# Designing a minibinder for the surface around L32 of dihydroorotate dehydrogenaseOne leucine on the surface of Devosia dihydroorotate dehydrogenase is touched by both helices of our 63-residue minibinder. Around it, the target offers a proline, a lysine, some loops and a helix studded with alanines.

The target sequence: MATPEFIYKVASREIYEASLAAGHFVGQPIDLKDGYIHFSSAPQLGETIRLYFAGLSDQVLFQVPTAPLGETLRWEASRGGDLFPHLFATLPMAAVSNMARLDVPADGVATLPDWVK

The starting binder: SKLERLERELKVLQYLHRKVNEFVKEADEEGDKEMLGRYKFYRGKIEAEIKYEKEAIEEEKRQ

Predicted starting complex, target first:
Amino acid sequence: MATPEFIYKVASREIYEASLAAGHFVGQPIDLKDGYIHFSSAPQLGETIRLYFAGLSDQVLFQVPTAPLGETLRWEASRGGDLFPHLFATLPMAAVSNMARLDVPADGVATLPDWVK
Amino acid sequence: SKLERLERELKVLQYLHRKVNEFVKEADEEGDKEMLGRYKFYRGKIEAEIKYEKEAIEEEKRQ
């Protein structure tokens, strides 16, 4: 199975903007707690949003190419046994290839940009 | 304003710093050496970001 070309993260706008200013994204509190930055592949993103972001406004969805991340990106089994992308480094914000503001409805069903593939 | 934005961003970084310090304390109390090392790594990165943000704020105040 080939590595997906892109991975995706949802973060609060405040943390996203602070990360842009600082040059690196260290993660949200859950990422810090776990010791790596959680990402999703495109097929995983909808469920991630429904489970963890339902009803949250003022979020940012951002896209990161996988190839430049090299060995710091690991695909590890998580809830449900599926492999999820975990980044064992901070993310340089220059690596972000696309972003969109995201408000997630209470039912967790968000409309995703067409570049999520 | 730019200064107001920088100060809000600093508050966000300081929030993350408080969270990672909580995790450092928890890992230390539990004897989890691997996680303690990871948390200290992230704490150092956050502290560097805070330093740069504070410098940017001071530069903006001179404008």
């Amino acid at each position: 199975m080939a590595t997906p070309e892109f991975i995706y993260k949802v973060a609060s706008r405040e943390i996203y903007e602070a990360s842009l200013a600082a040059g690196h994204f260290v993660g949200q509190p859950i990422d810090l707690k776990d010791g790596y930055i959680h990402f999703s592949s495109a097929p995983q993103l909808g469920e991630t949003i429904r489970l963890y972001f339902a009803g949250l406004s003022d979020q940012v969805l951002f896209q990161v190419p996988t190839a430049p991340l090299g060995e710091t990106l690991r695909w590890e089994a998580s809830r449900g046994g599926d492999l999820f992308p975990h980044l064992f480094a901070t993310l340089p914000m220059a690596a972000v290839s696309n972003m969109a503001r995201l408000d997630v409805p209470a039912d967790g069903v968000a409309t995703l940009p067409d570049w999520v593939k | 304003s730019k200064l107001e934005r920088l100060e809000r961003e600093l508050k966000v970084l300081q929030y993350l710093h408080r969270k990672v310090n909580e995790f450092v304390k928890e890992a230390d109390e539990e004897g989890d050496k691997e996680m303690l090392g990871r948390y200290k790594f992230y704490r150092g990165k956050i502290e560097a970001e805070i330093k740069y943000e504070k410098e940017a704020i001071e530069e903006e105040k001179r404008q």

That leucine is target L32. Binder helix 1 runs past the target's A18, P29, L32 and K33, while helix 2 meets L32 too and reaches the loops holding G35 and T90. Each candidate makes one replacement in the working design, meaning the best binder so far. All structures and effects described here come from a structural model, so they are plausible predictions that no experiment has checked.

## 1. F23L

Binder F23, on helix 1, rests against the target's L32 and K33. For F23L, the model expects binding to fall, and phenylalanine stays.

The variant has no reliable placement on the target, so its contacts are unknown. Leucine is hydrophobic too, but it may cover these two residues less well than a broad ring.

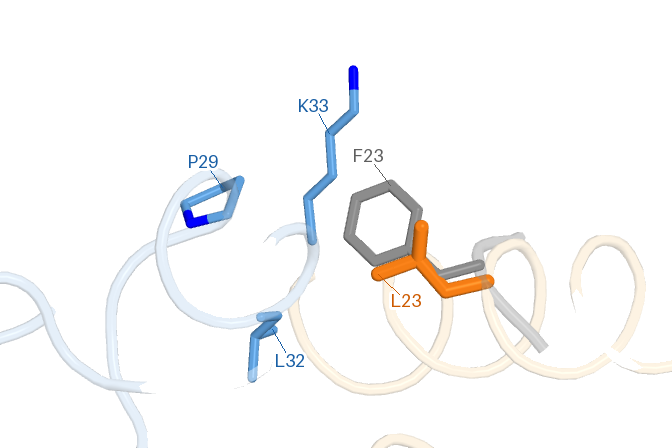
F23L near target P29, L32 and K33, with the old side chain in gray, the new one in orange and target residues in blue. Only one of the repeated predictions is pictured each time, with dashes for its possible hydrogen bonds; only those that persist from model to model count as bonds in the text.

## 2. F23E

The same ring over target L32 and K33 now gives way to glutamate. The F23E variant loses a great deal of predicted affinity and is set aside.

Again the model cannot settle on a pose. An acid could in principle pair with K33, but that prospect apparently does not repay putting a charge beside L32 where a nonpolar ring used to be.

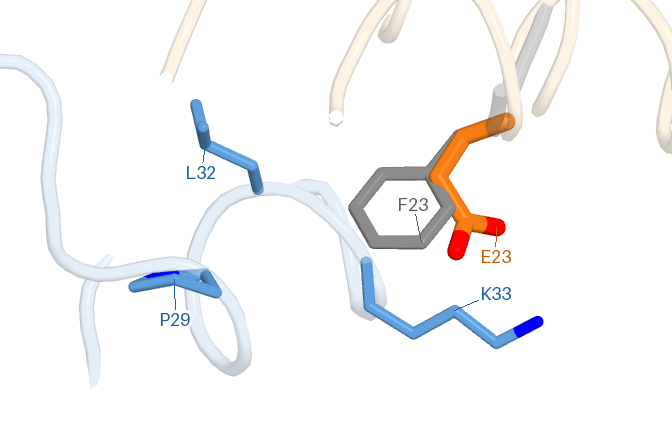
F23E laid onto the earlier design's pose, with target P29, L32 and K33.

## 3. L13F

Binder L13, also on helix 1, touches only target A18. L13F is predicted to be highly beneficial for binding, and it enters the working design.

The ring spans the target's A18 and A22. Alanines have tiny side chains, so this stretch of helix probably leaves room for a broad, flat partner. Elsewhere, binder Y42 gains a hydrogen bond to the backbone of target G35, while binder K45 loses touch with target T90.

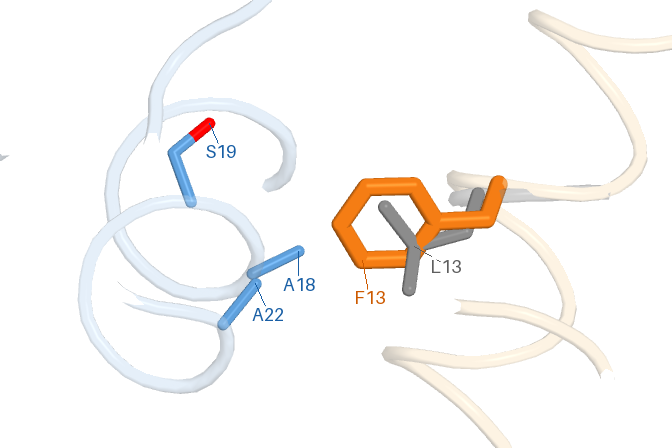
L13F beside target A18, S19 and A22.

## 4. F13M

Methionine takes the place of the new F13, which lies across target A18 and A22. When F13M is modeled, the complex is strongly destabilized, so F13 remains.

M13 only grazes A18. Being hydrophobic seems insufficient here, as a slender, flexible chain does not reproduce the ring's coverage.

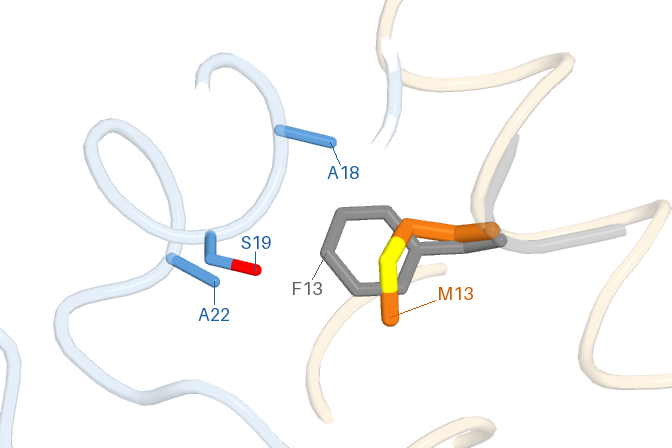
F13M beside target A18, S19 and A22.

## 5. Y42S

On helix 2, binder Y42 contacts the target's L32, G35 and T90 and hydrogen-bonds to the G35 backbone. In the model, Y42S seems to hurt binding, and it is not kept.

Serine retains just a faint contact with L32. It has a hydroxyl, as tyrosine does, but is probably too short to deliver it to the loop or to fill the space the ring leaves.

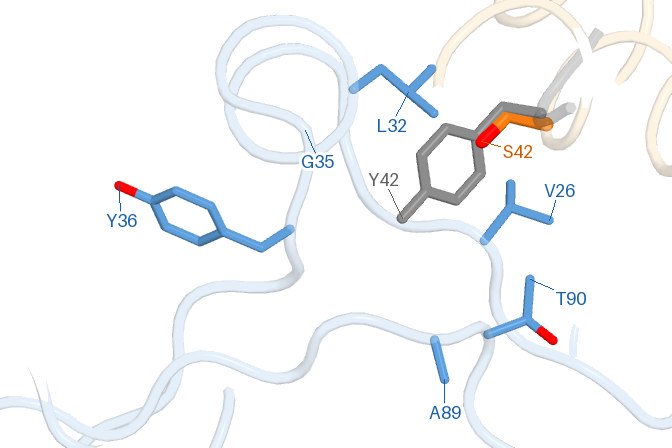
Y42S among target L32, G35, T90 and their neighbors.

## 6. E53L

Binder E53, farther along helix 2, has no lasting contact with the target. The binder bearing E53L is predicted to stick better than the working design, so L53 is carried forward alongside F13.

The leucine makes no steady contact either, which leaves the gain unexplained by the interface. It might favor the binder's helix or remove an unhelpful charge, but both ideas are guesses.

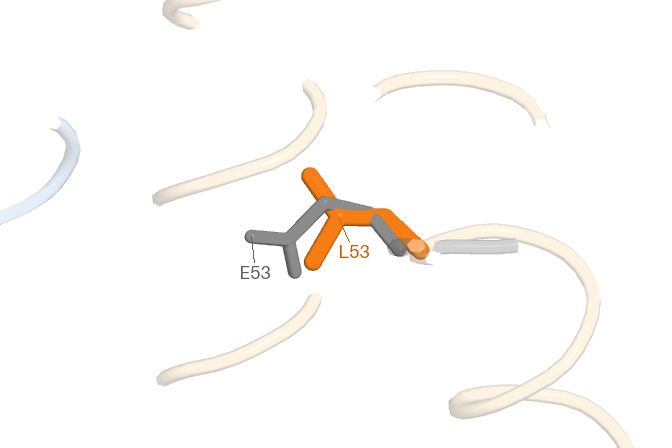
E53L, with no target residue near enough to be drawn.

## 7. Y39F

Binder Y39, on helix 2, leans on target K33 and hydrogen-bonds to its backbone. For Y39F, which removes only the hydroxyl, the model expects binding to fall sharply. Tyrosine stays.

F39 still touches K33, but the hydrogen bond is gone, as is the one from binder Y42 to target G35. The hydroxyl likely helps hold this part of helix 2 in position.

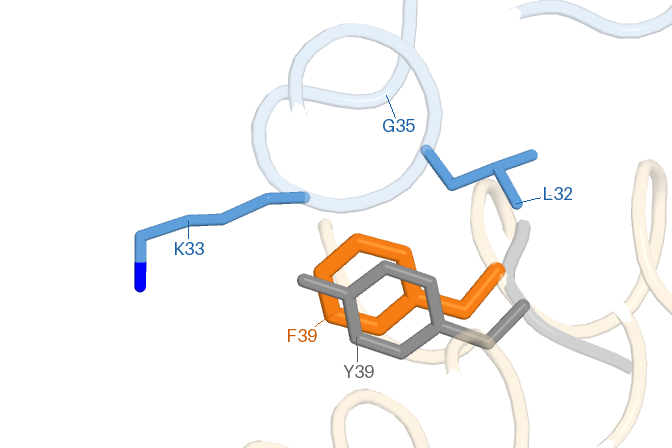
Y39F next to target L32, K33 and G35.

## 8. E9L

Early in helix 1, binder E9 sits against target A18. The E9L variant loses affinity in the prediction and is dropped.

Leucine keeps A18 and adds target A21, so the contacts alone do not account for the loss. Its branched bulk may fit awkwardly against the target helix.

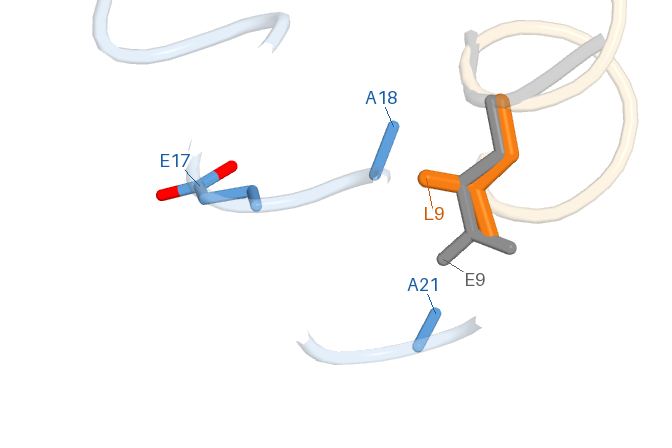
E9L facing target E17, A18 and A21.

## 9. L16W

Binder L16, midway along helix 1, nestles against the target's P29 and L32. L16W is predicted to be very detrimental to binding, and leucine is retained.

No trustworthy pose emerges. The likeliest reading is that this central spot is too snug for tryptophan's double ring.

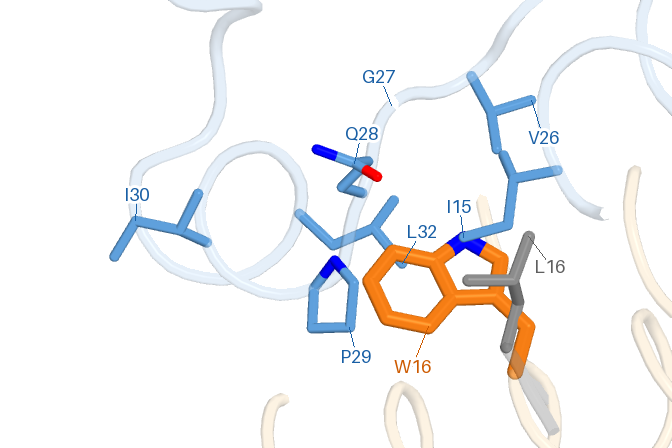
L16W laid onto the earlier design's pose, with target residues including I15, V26, P29 and L32.

## 10. Y42E

Glutamate now replaces binder Y42, with its contacts to target L32, G35 and T90 and its bond to the G35 backbone. The modeled complex is greatly destabilized, and the working design is unchanged.

E42 hardly reaches L32, and binder I46 loses target V26. A new hydrogen bond between binder K45 and target T90 does not make up the difference. As with serine, the missing ring is the probable cause, perhaps aggravated by a charge near nonpolar surface.

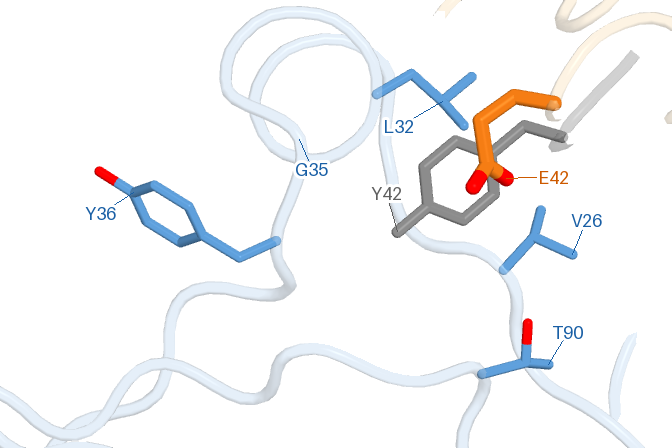
Y42E among target V26, L32, G35, Y36 and T90.

## 11. E26D

Binder E26, on helix 1, forms a salt bridge with target K33. Computationally, E26D seems neutral for binding, and E26 stays.

Aspartate is one carbon shorter and no longer holds any steady target contact. The bridge therefore appears to be worth little, as is common for charge pairs exposed to water.

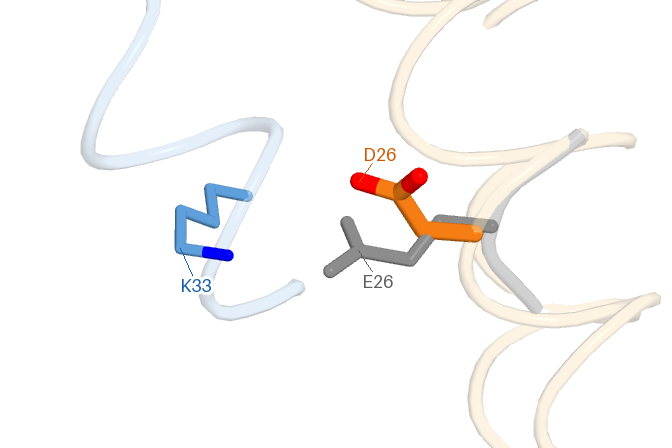
E26D with target K33.

## 12. F23H

Histidine offers a different ring in place of binder F23, against target L32 and K33. The binder bearing F23H is expected to stick far worse than the working design and is discarded.

Its placement is uncertain, as with the other replacements here. Histidine is smaller and more polar, so the three together suggest that this position needs both size and a nonpolar face.

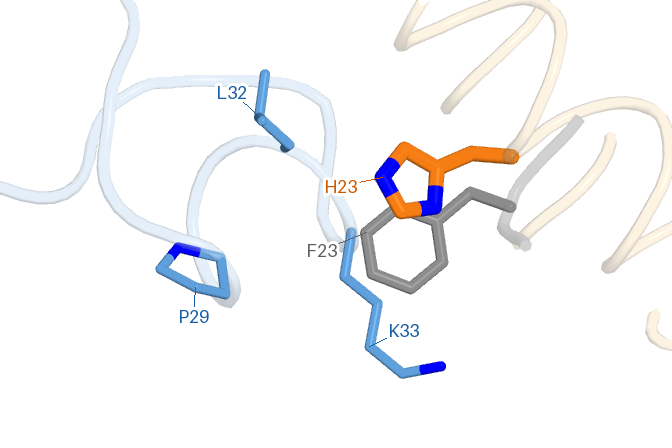
F23H near target P29, L32 and K33.

## 13. F13Y

This replacement adds a hydroxyl to binder F13, the ring covering target A18 and A22. For F13Y, the model expects binding to hold, and the working design keeps phenylalanine.

Y13 touches A18 and hydrogen-bonds to its backbone, but no longer rests on A22. The new bond and the lost packing may roughly cancel.

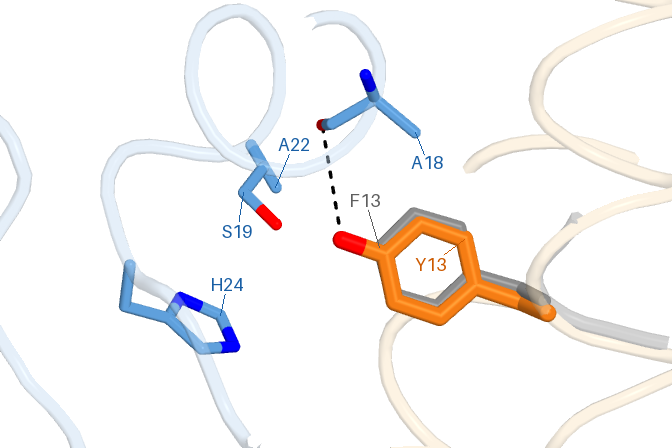
F13Y beside target A18, S19, A22 and H24.

## 14. K19R

Binder K19, on helix 1, lies against target P29. The K19R variant keeps about the same predicted affinity and is not adopted.

Arginine makes the same contact. Proline has no charge to pair with, so it probably meets the hydrocarbon stem that both side chains offer.

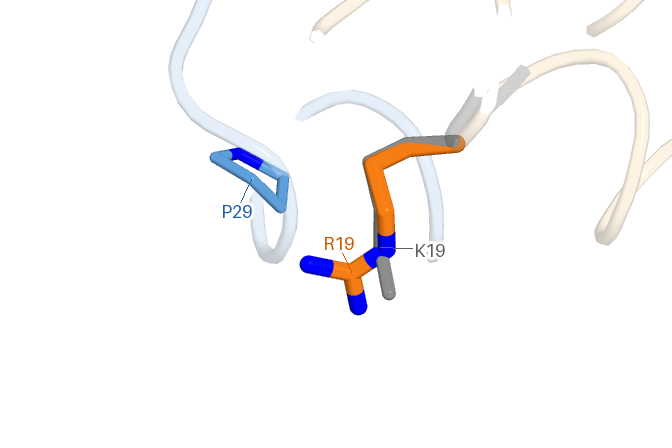
K19R with target P29.

## 15. F13M

F13M is tried again, now with L53 present, removing the binder's ring from target A18 and A22. It is predicted to be strongly detrimental, and F13 stays.

Methionine contacts A18 but misses A22. Binder I46 picks up target L32, binder K19 loses target P29, and binder E9 comes close to the like-charged target E17. That repulsion may contribute, but the lost A22 coverage is common to both methionine candidates.

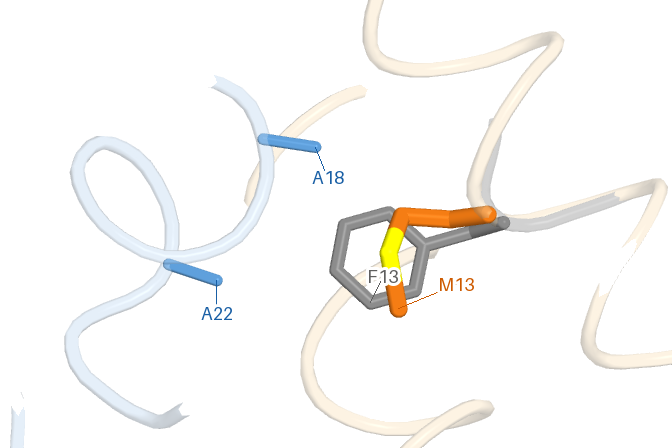
F13M beside target A18 and A22.

## 16. E9A

Binder E9, in contact with target A18, is trimmed to alanine. When E9A is modeled, the complex is stabilized, and A9 joins F13 and L53 in the working design.

A9 still touches A18. Binder F13 adds the target's S19 and V26, and binder F41 reaches target A89, although binder Y42 gives up its bond to target G35. Since leucine also removed the charge and did worse, small size is probably important, letting the binder settle closer.

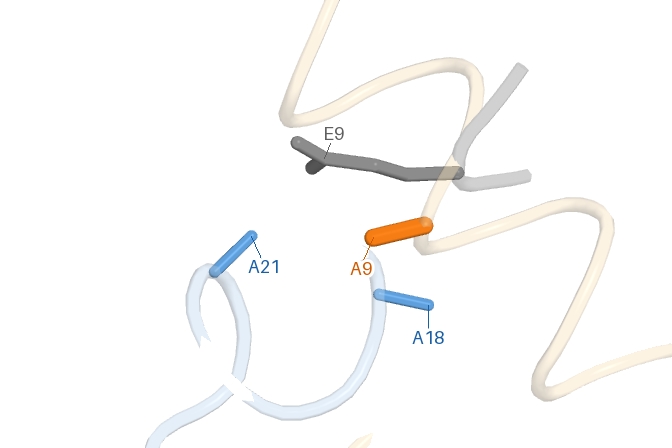
E9A facing target A18 and A21.

## 17. E49A

Binder E49, on helix 2, touches the target's A22 and H24 and hydrogen-bonds to H24. In the prediction, E49A seems to make little difference, so E49 remains.

Alanine only brushes A22, while binder Y42 gains target V26 and binder L53 gains target A21. These contacts may compensate, or the hydrogen bond may have contributed little to begin with.

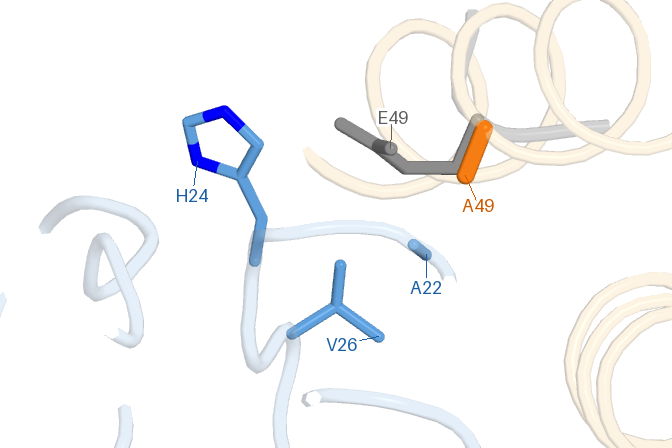
E49A near target A22, H24 and V26.

## 18. F13W

Binder F13 now contacts target A18, S19, A22 and V26. The binder bearing F13W is computed to stick much worse than the working design, which keeps F13.

Locally, tryptophan looks well connected: it touches A18, A22, H24 and V26 and bonds to the A18 backbone, and binder L53 gains target A21. However, binder L16, F41 and Y42 lose the target's P29, A89 and Y36, respectively. The larger ring plausibly shifts the binder and loosens the rest of the interface.

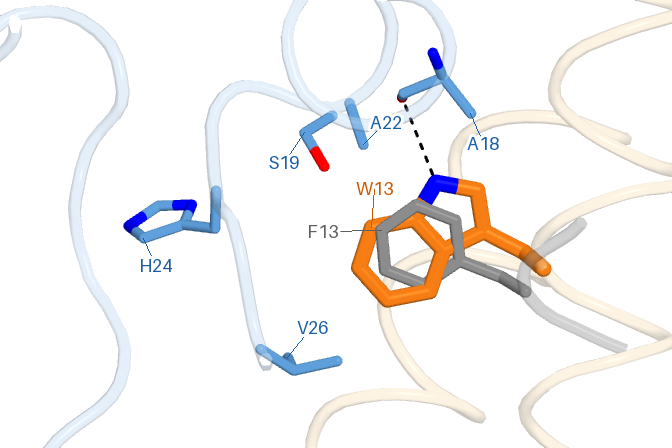
F13W among target A18, S19, A22, H24 and V26.

## 19. K45A

Binder K45, on helix 2, rests on target T90. For K45A, the model expects binding to stay about level, and lysine is kept.

A45 makes only glancing contact with the target's V26 and T90, which suggests that the long side chain adds little.

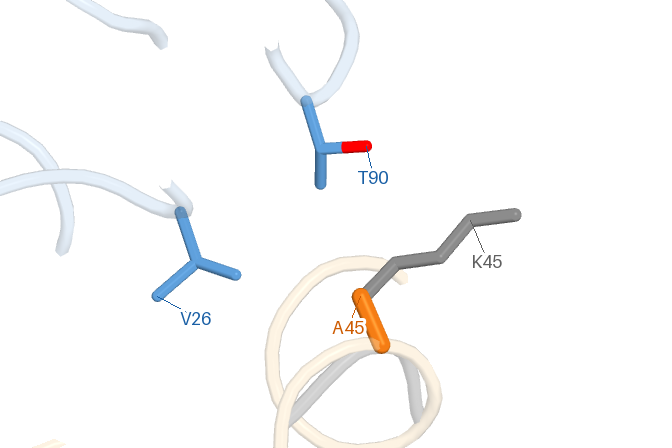
K45A with target V26 and T90.

## The final design

The best design carries L13F, E53L and E9A, and is predicted to bind far better than the start, with a confidently modeled interface.

Its sequence: SKLERLERALKVFQYLHRKVNEFVKEADEEGDKEMLGRYKFYRGKIEAEIKYLKEAIEEEKRQ

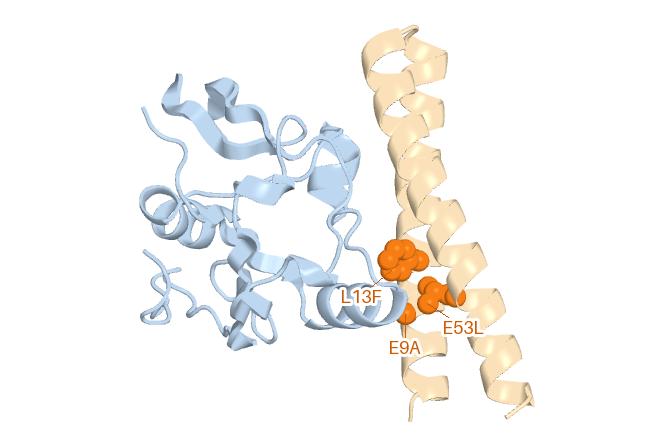
The final complex, with the target in pale blue, the binder in pale orange and the side chains changed by E9A, L13F and E53L as orange spheres.

## What this target wants from a binder

Along the target's alanine-rich helix, the predictions favor carefully matched sizes: a small alanine at binder position 9 and a single six-membered ring, phenylalanine or tyrosine, at 13. They also prefer leucine to glutamate at 53, which touches target A22 in the final complex, though the reason is unclear.

Around the target's P29, L32 and K33, they favor keeping binder L16, F23 and Y39, the last with its hydroxyl on the K33 backbone. Binder Y42 links this patch to the loops, and in the final model hydrogen-bonds to the backbones of target L87 and A89. The charged binder positions 19, 26, 45 and 49 each tolerate the one replacement tried.

The predictions argue against extra bulk (leucine at 9, tryptophan at 13 or 16), methionine at 13, smaller or charged side chains at 23 and 42, and removing the hydroxyl at 39. On this surface, the model favors a close fit across both helices over extra contacts at any one position.